# Editing a minibinder against a Chryseobacterium Sce7726 family protein

The target was a Sce7726 family protein from an unclassified Chryseobacterium, possibly a single domain of it.

Target sequence: MNDYKIRTAIKNIEFINHFSEPDTKVIDEMGLNLGSSIIDIAVINGTMVGYEIKSDHDTLNRLAGQILEYNKVFDFLNIVTSKKFASSIKEHVPQWWGIIEVEEKDSEIKIHQRRKARINKSVSSFSLLQLLWKEELGIMIDRYALPRSLKYKSKKTIWTYISEVLDIDIIKNDVRSFLKLRTSWKSV

Starting binder: MIVIVIRGNFTYAVDYDDLDFLRADLKNIAKVEAAFPITIKVIGTEEDKEYVEAILEEFRRELQ

The predicted pose of the binder on its target:
Amino acid sequence: MNDYKIRTAIKNIEFINHFSEPDTKVIDEMGLNLGSSIIDIAVINGTMVGYEIKSDHDTLNRLAGQILEYNKVFDFLNIVTSKKFASSIKEHVPQWWGIIEVEEKDSEIKIHQRRKARINKSVSSFSLLQLLWKEELGIMIDRYALPRSLKYKSKKTIWTYISEVLDIDIIKNDVRSFLKLRTSWKSV
Amino acid sequence: MIVIVIRGNFTYAVDYDDLDFLRADLKNIAKVEAAFPITIKVIGTEEDKEYVEAILEEFRRELQ
């Protein structure tokens, strides 16, 4: 199964599961942790959903580190793999991650969600804020009447301050809105 | 149980062990069915099939 067909399958899953949500944004190769980790597909439509695609030939050496970074940001996470590889990779992801098998036979694409993703209870406000540009952080500072001097501090100081004073639900909502407003030619 | 949605050359099957997840998904499936031709199949007990049909019919009526 080639990458294009797997990504098409994911679009069909999202179409069925979120049909009534017209403001869906799909981001290919979304960078996390200042670009040190990259998830294959991120989907934003009321929640942030991540899809990590693993082939039969991928090493698992980086997977544990990737999982740690993805778990800080996404509301739902899915591993997407072949039917043959799915049972072995199941042991390497958290129980709340979804498992999606994809298979192609002739022109027919078969998708089987063996386990639905459950909501992530450990999303980090600090890690979410790292996804934002400094300009977007500045907008949040103004929006919530935080000290204007904060705009002139380091990003780390801004992330720390905002994560301590705003509720995570506010941060989740704003981060999702900013990411959806970005143009398709600049996703970082 | 397994609920299968067939749309053109795509088959999307989901294993359900949680009826709340199932009910939420059936609401979305009914909306898709109202807008596009799809086939819905259930692999399970007769009770499973009756439950899915009852829930789909509930949502179909709400969409009229």
């Amino acid at each position: 199964m080639n990458d294009y067909k797997i990504r098409t399958a994911i679009k069909n899953i999202e179409f069925i599961n979120h049909f009534s949500e017209p403001d869906t944004k799909v981001i290919d190769e979304m960078g996390l942790n200042l670009g040190s980790s990259i998830i294959d597909i991120a989907v934003i439509n009321g929640t942030m959903v991540g899809y990590e695609i693993k082939s039969d030939h991928d090493t698992l050496n980086r997977l544990a580190g990737q999982i740690l970074e993805y778990n800080k940001v996404f509301d739902f996470l899915n591993i997407v793999t072949s039917k043959k590889f799915a049972s072995s990779i199941k042991e390497h992801v958290p129980q709340w991650w979804g498992i999606i098998e994809v298979e192609e036979k002739d022109s027919e694409i078969k998708i089987h969600q063996r386990r639905k993703a459950r909501i992530n209870k450990s999303v980090s406000s600090f890690s979410l804020l790292q996804l934002l540009w400094k300009e977007e952080l500045g907008i949040m500072i103004d929006r919530y009447a935080l000290p204007r001097s904060l705009k002139y501090k380091s990003k780390k100081t801004i992330w720390t301050y905002i994560s301590e004073v705003l509720d995570i639900d506010i941060i989740k909502n704003d981060v999702r809105s900013f990411l959806k407003l970005r143009t398709s030619w600049k996703s970082v | 149980m397994i609920v299968i949605v067939i749309r053109g050359n795509f088959t999307y099957a989901v294993d359900y062990d949680d009826l709340d997840f199932l009910r939420a998904d059936l609401k979305n499936i009914a909306k898709v069915e109202a807008a596009f031709p799809i086939t819905i199949k259930v692999i399970g007990t007769e009770e499973d099939k009756e439950y899915v049909e009852a829930i789909l019919e509930e949502f179909r009526r709400e969409l009229q």

All structures and binding changes here came from computational prediction, and none was measured.

## Step 1: F21I and K31P

Both edits fell in the binder's first helix, where F21 lay against target K116 and R118, and K31 against target F19. Computed binding went up, and the pair entered the working design.

I21 and P31 kept the same partners. Binder F10 gained contact with target I16 and I111, and binder V32 with target I16, while binder Y12 lost a hydrogen bond to target N17. The extra hydrophobic packing may explain the gain, though neither edit was tested alone.

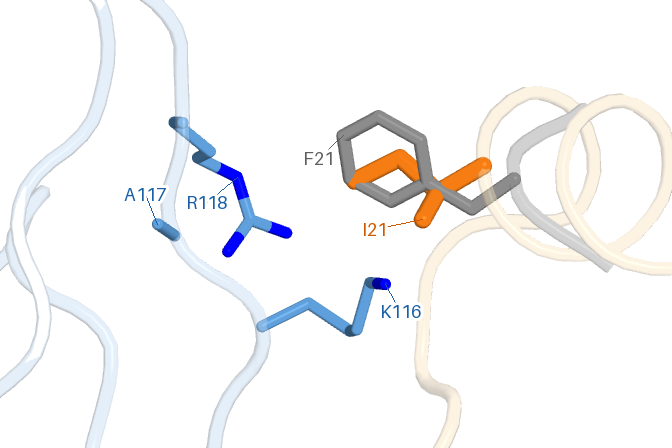
F21I beside target K116 and R118, with the old side chain gray, the new one orange and target residues blue. Here and below, any dashes link polar atoms that lie close in one sampled model; the discussion ignores those that don't recur across predictions.

## Step 2: Y12Q and D18E

Y12, on the binder's second strand, touched target I13 and I111 and hydrogen-bonded to Q113. Binder loop residue D18 only grazed target R118. Predicted binding held level, and the edits were set aside.

Q12 made only glancing contacts, whereas the longer E18 formed a salt bridge with target R118. Better charge pairing may have offset the lost aromatic packing.

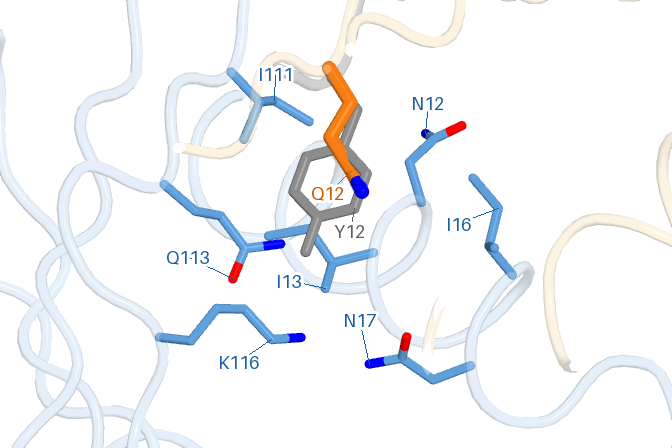
Y12Q among target I13, I16, I111 and Q113.

## Step 3: T11R and Y12F

Binder T11 formed backbone hydrogen bonds with target I109 and I111 and leaned on K110. Its neighbor Y12 held target I13, I111 and Q113. The pair brought a large predicted loss and was dropped.

No reliable binding pose emerged. Arginine may have been repelled by target K110, and phenylalanine lacks tyrosine's hydrogen-bonding hydroxyl, but the two effects could not be separated.

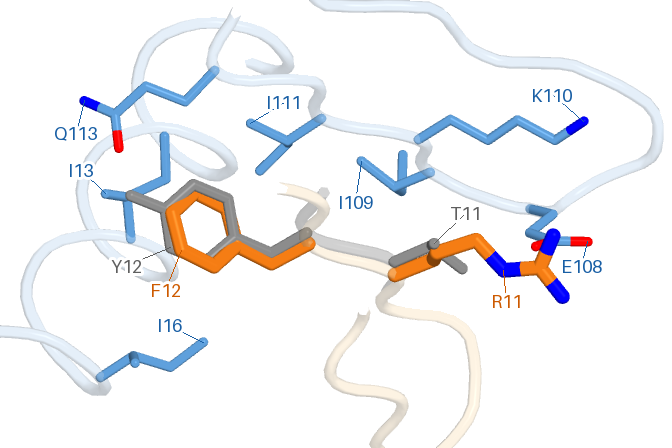
T11R and Y12F with target I13, K110, I111 and Q113.

## Step 4: N9S

Binder loop residue N9 hydrogen-bonded to the backbones of target S107 and I109 and rested on E108. Serine was predicted to stabilize the complex and was kept.

S9 had no lasting target contact, and binder R7 left target F15. However, binder T11 gained a hydrogen bond to target E108, and binder Y16 met target K116. The smaller residue perhaps let the adjoining strand settle more favorably.

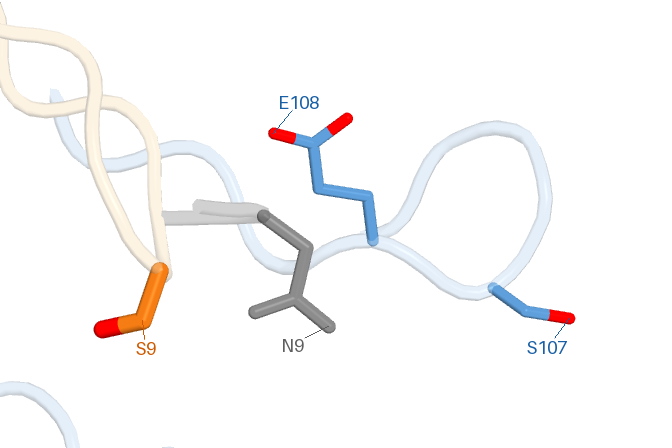
N9S near target S107 and E108.

## Step 5: A13I

A13, midway along the binder's second strand, paired its backbone with target I111 and Q113 and touched H112. Computed binding went down, so alanine stayed.

The isoleucine kept all those contacts, and a few others appeared nearby, but binder T11 lost its hydrogen bond to target E108. The branched side chain may have nudged the strand, although the contacts did not clearly explain the loss.

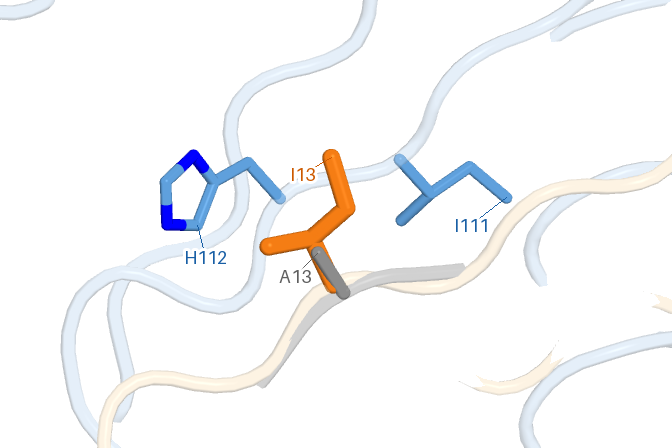
A13I beside target I111 and H112.

## Step 6: R7K

R7, on the binder's first strand, had no persistent target partner at this stage. Lysine left computed binding essentially unchanged and was not adopted.

K7 found no partner either, as might be expected when one flexible, positive side chain replaces another at the interface's edge.

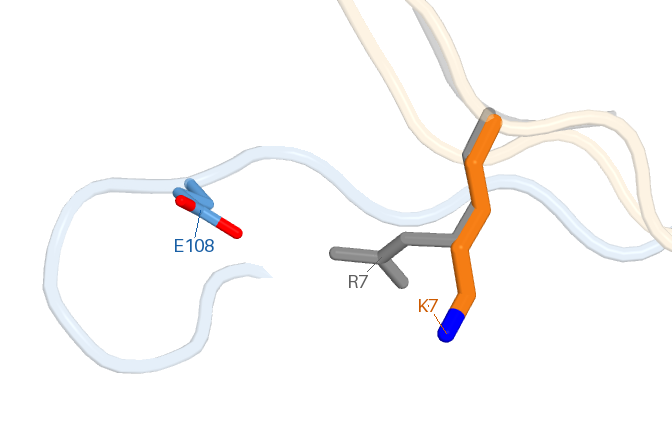
R7K near target E108.

## Step 7: D17T

Binder loop residue D17 formed a salt bridge with target R118. The edit was predicted to destabilize the complex and was discarded.

Neutral T17 made no stable contact. The links from binder T11, D15 and Y16 to target E108, R114 and K116, respectively, also disappeared. The negative charge probably helped secure this end of the strand against the target's basic residues.

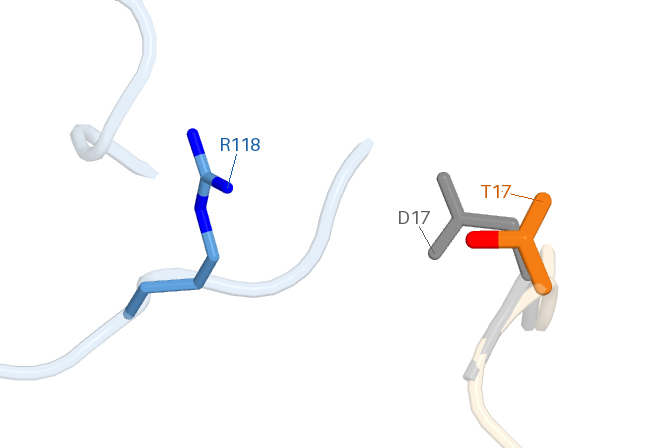
D17T beside target R118.

## Step 8: T11W and I21D

Binder T11 hydrogen-bonded to target E108 and the backbone of I111, while binder I21 sat against target K116 and R118. The result was a predicted loss, and neither edit was kept.

W11 retained the backbone bond and lay on target K110 and I111, but gave up the bond to E108. D21 made a salt bridge with target R118, and binder F10 left target I111. The new contacts apparently did not repay those lost, though either edit could have been responsible.

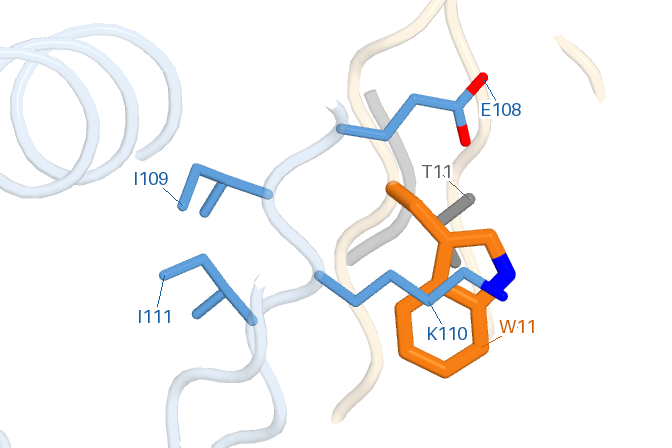
T11W with target E108, K110 and I111.

## Step 9: D17Y

This edit put an aromatic ring in place of binder D17, the salt-bridge partner of target R118. Computed binding fell, and aspartate remained.

Y17 found no regular partner, and binder T11 and Y16 again lost target E108 and K116. With both a small and a large neutral replacement faring worse, charge seemed to matter more than size here.

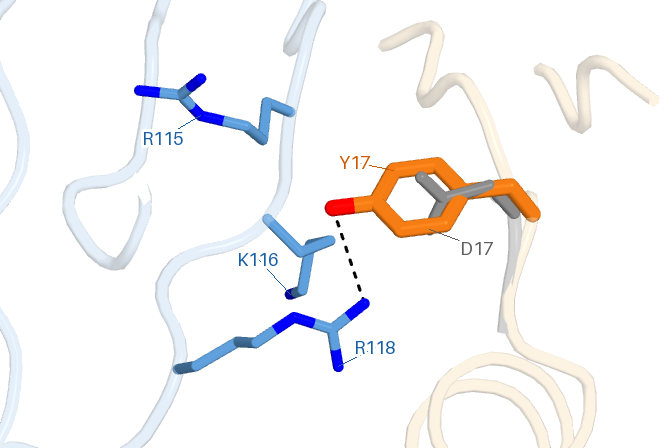
D17Y near target K116 and R118.

## Step 10: V32W

V32, in the binder's first helix, nestled against target I16 and F19. Tryptophan was predicted to destabilize the complex greatly and was rejected.

W32 kept both partners, reached target F15 and hydrogen-bonded to the backbone of target I16, while binder T11 lost its bond to target E108. Despite its added contacts, the bulky ring may have wedged the helices apart and disturbed the strand pairing.

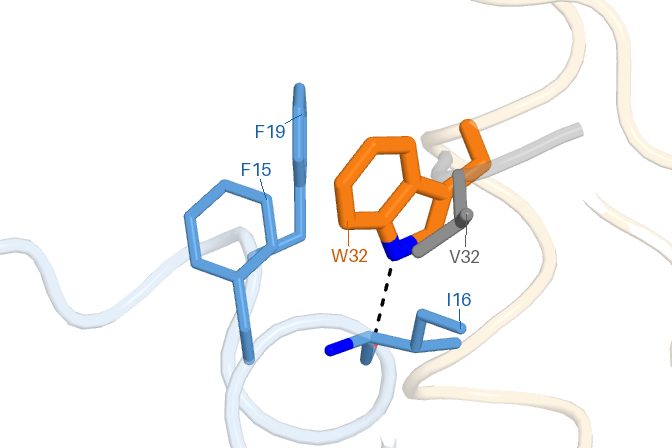
V32W against target F15, I16 and F19.

## Step 11: F10N and F36M

Both residues sat in binder loops, F10 against target N12 and I111, and F36 against target F15 and F19. Computed binding went down sharply, so both phenylalanines stayed.

The variant could not be placed on the target with confidence. Removing two rings probably stripped away important hydrophobic packing, though each one's share was unknown.

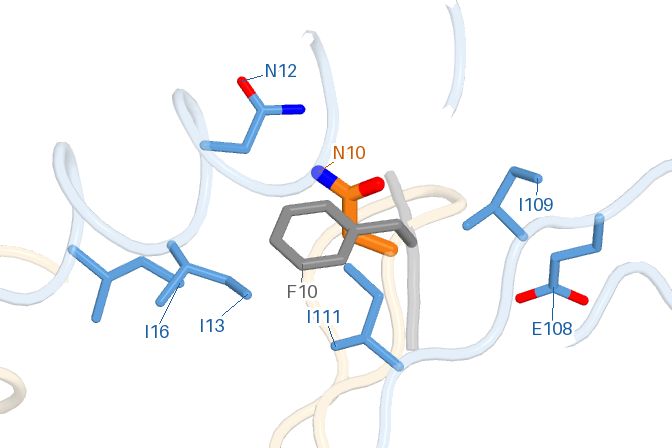
F10N, overlaid on the working design's pose, near target N12, I109 and I111.

## Step 12: D25A

D25 reached from the binder's first helix to form a salt bridge with target K116. Alanine caused a large predicted loss and was not carried forward.

Again there was no dependable pose. Since this was a lone edit, it pointed to the aspartate as an anchor, most likely through its charge pairing.

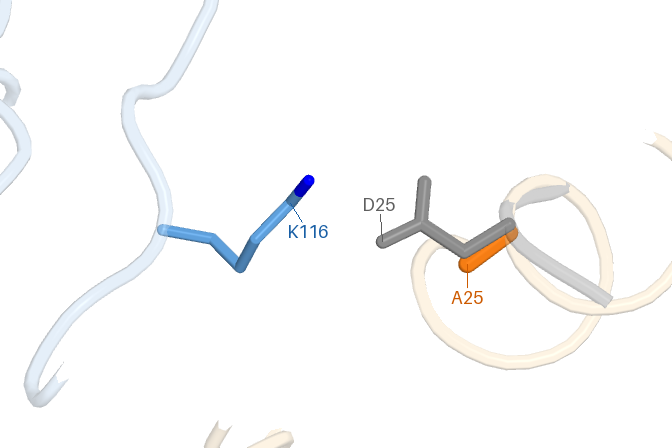
D25A, overlaid on the working design's pose, beside target K116.

## Step 13: I4V and A13K

I4, on the binder's first strand, had no consistent target contact. Binder A13 paired with the backbones of target I111 and Q113 and touched H112. Together the edits gave a predicted gain and joined the working design.

V4 still had no target partner, K13 kept alanine's contacts, and binder Y12 gained packing against target Q113. Flexible lysine may fit beside target H112 better than branched isoleucine did, but V4 could also have helped by adjusting the binder's fold.

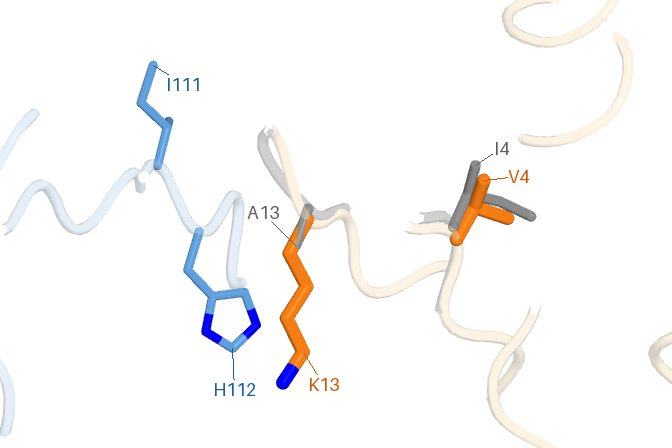
A13K, made together with I4V, with target I111 and H112.

## Step 14: V14Y and V32Y

V14, on the binder's second strand, touched target Q113 and K116, and helical V32 touched target I16 and F19. Computed binding went down, and both valines were retained.

Y14 lost target K116, while Y32 added target F15. Binder F10 shifted from target N12 and I111 to T8, A9 and I109, and binder Y12 lost its hydrogen bond to target Q113. Crowding seemed plausible, as with W32, although Y14 may have contributed.

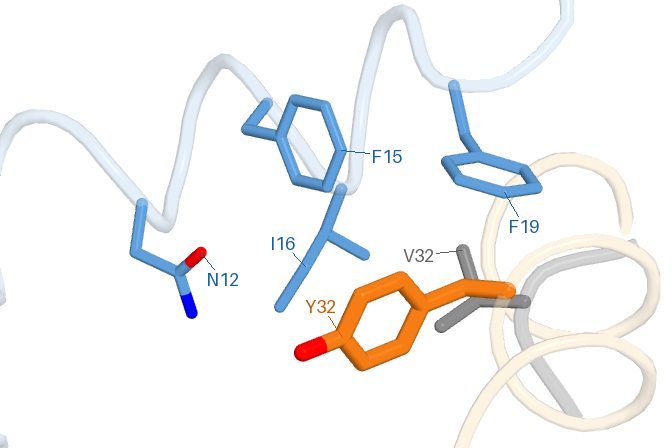
V32Y among target N12, F15, I16 and F19.

## Step 15: R7H and I29V

Binder R7 by now formed a salt bridge with target E108, and I29, in the binder's first helix, just brushed target I16. Predicted binding stayed about the same, and the working design stood.

H7 had no sustained contact, and V29 remained marginal. The bridge from position 7 therefore appeared dispensable.

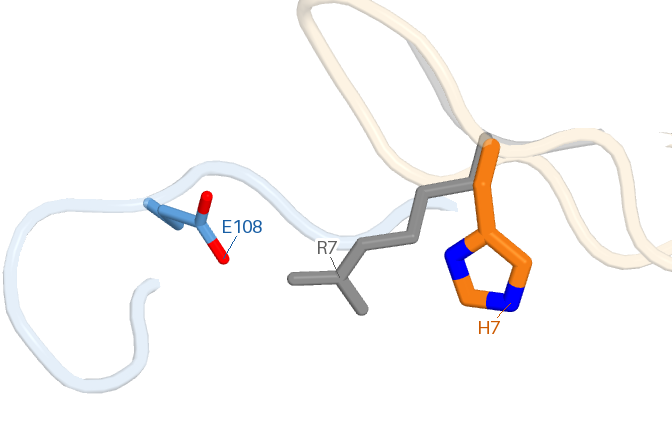
R7H near target E108.

## The final design

The best design came from step 13 and carried I4V, N9S, A13K, F21I and K31P. It showed a large predicted gain over the start, with a confidently modelled interface.

Final binder: MIVVVIRGSFTYKVDYDDLDILRADLKNIAPVEAAFPITIKVIGTEEDKEYVEAILEEFRRELQ

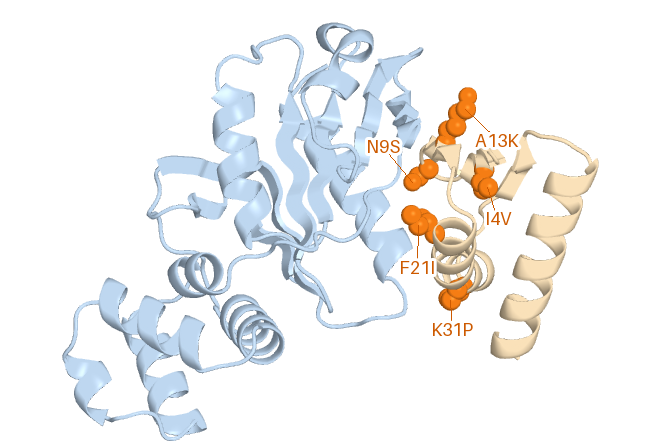
The final complex, with the target pale blue, the binder pale orange and side chains that differ from the start as orange spheres.

## What this target wants

The predictions favored a binder strand whose positions 11, 13 and 15 paired with the backbone of target I111 and Q113. Threonine suited position 11, and every variant that lost its hydrogen bond to target E108 fared worse. Serine beat asparagine at binder position 9. At 13, lysine did well alongside V4, whereas isoleucine did poorly.

The target's basic loop favored acidic partners: binder D25 for target K116 and binder D17 for target R118. Neutral replacements brought predicted losses, especially at 25.

On the target's helical side, the best model placed binder F10 against N12 and the adjacent strand's I111, binder Y12 against I13, and binder F36 against F15 and F19. Compact binder V32 fitted between target I16 and F19. The predictions argued against large aromatics at 32 and against removing both loop phenylalanines, while position 7 tolerated lysine or histidine.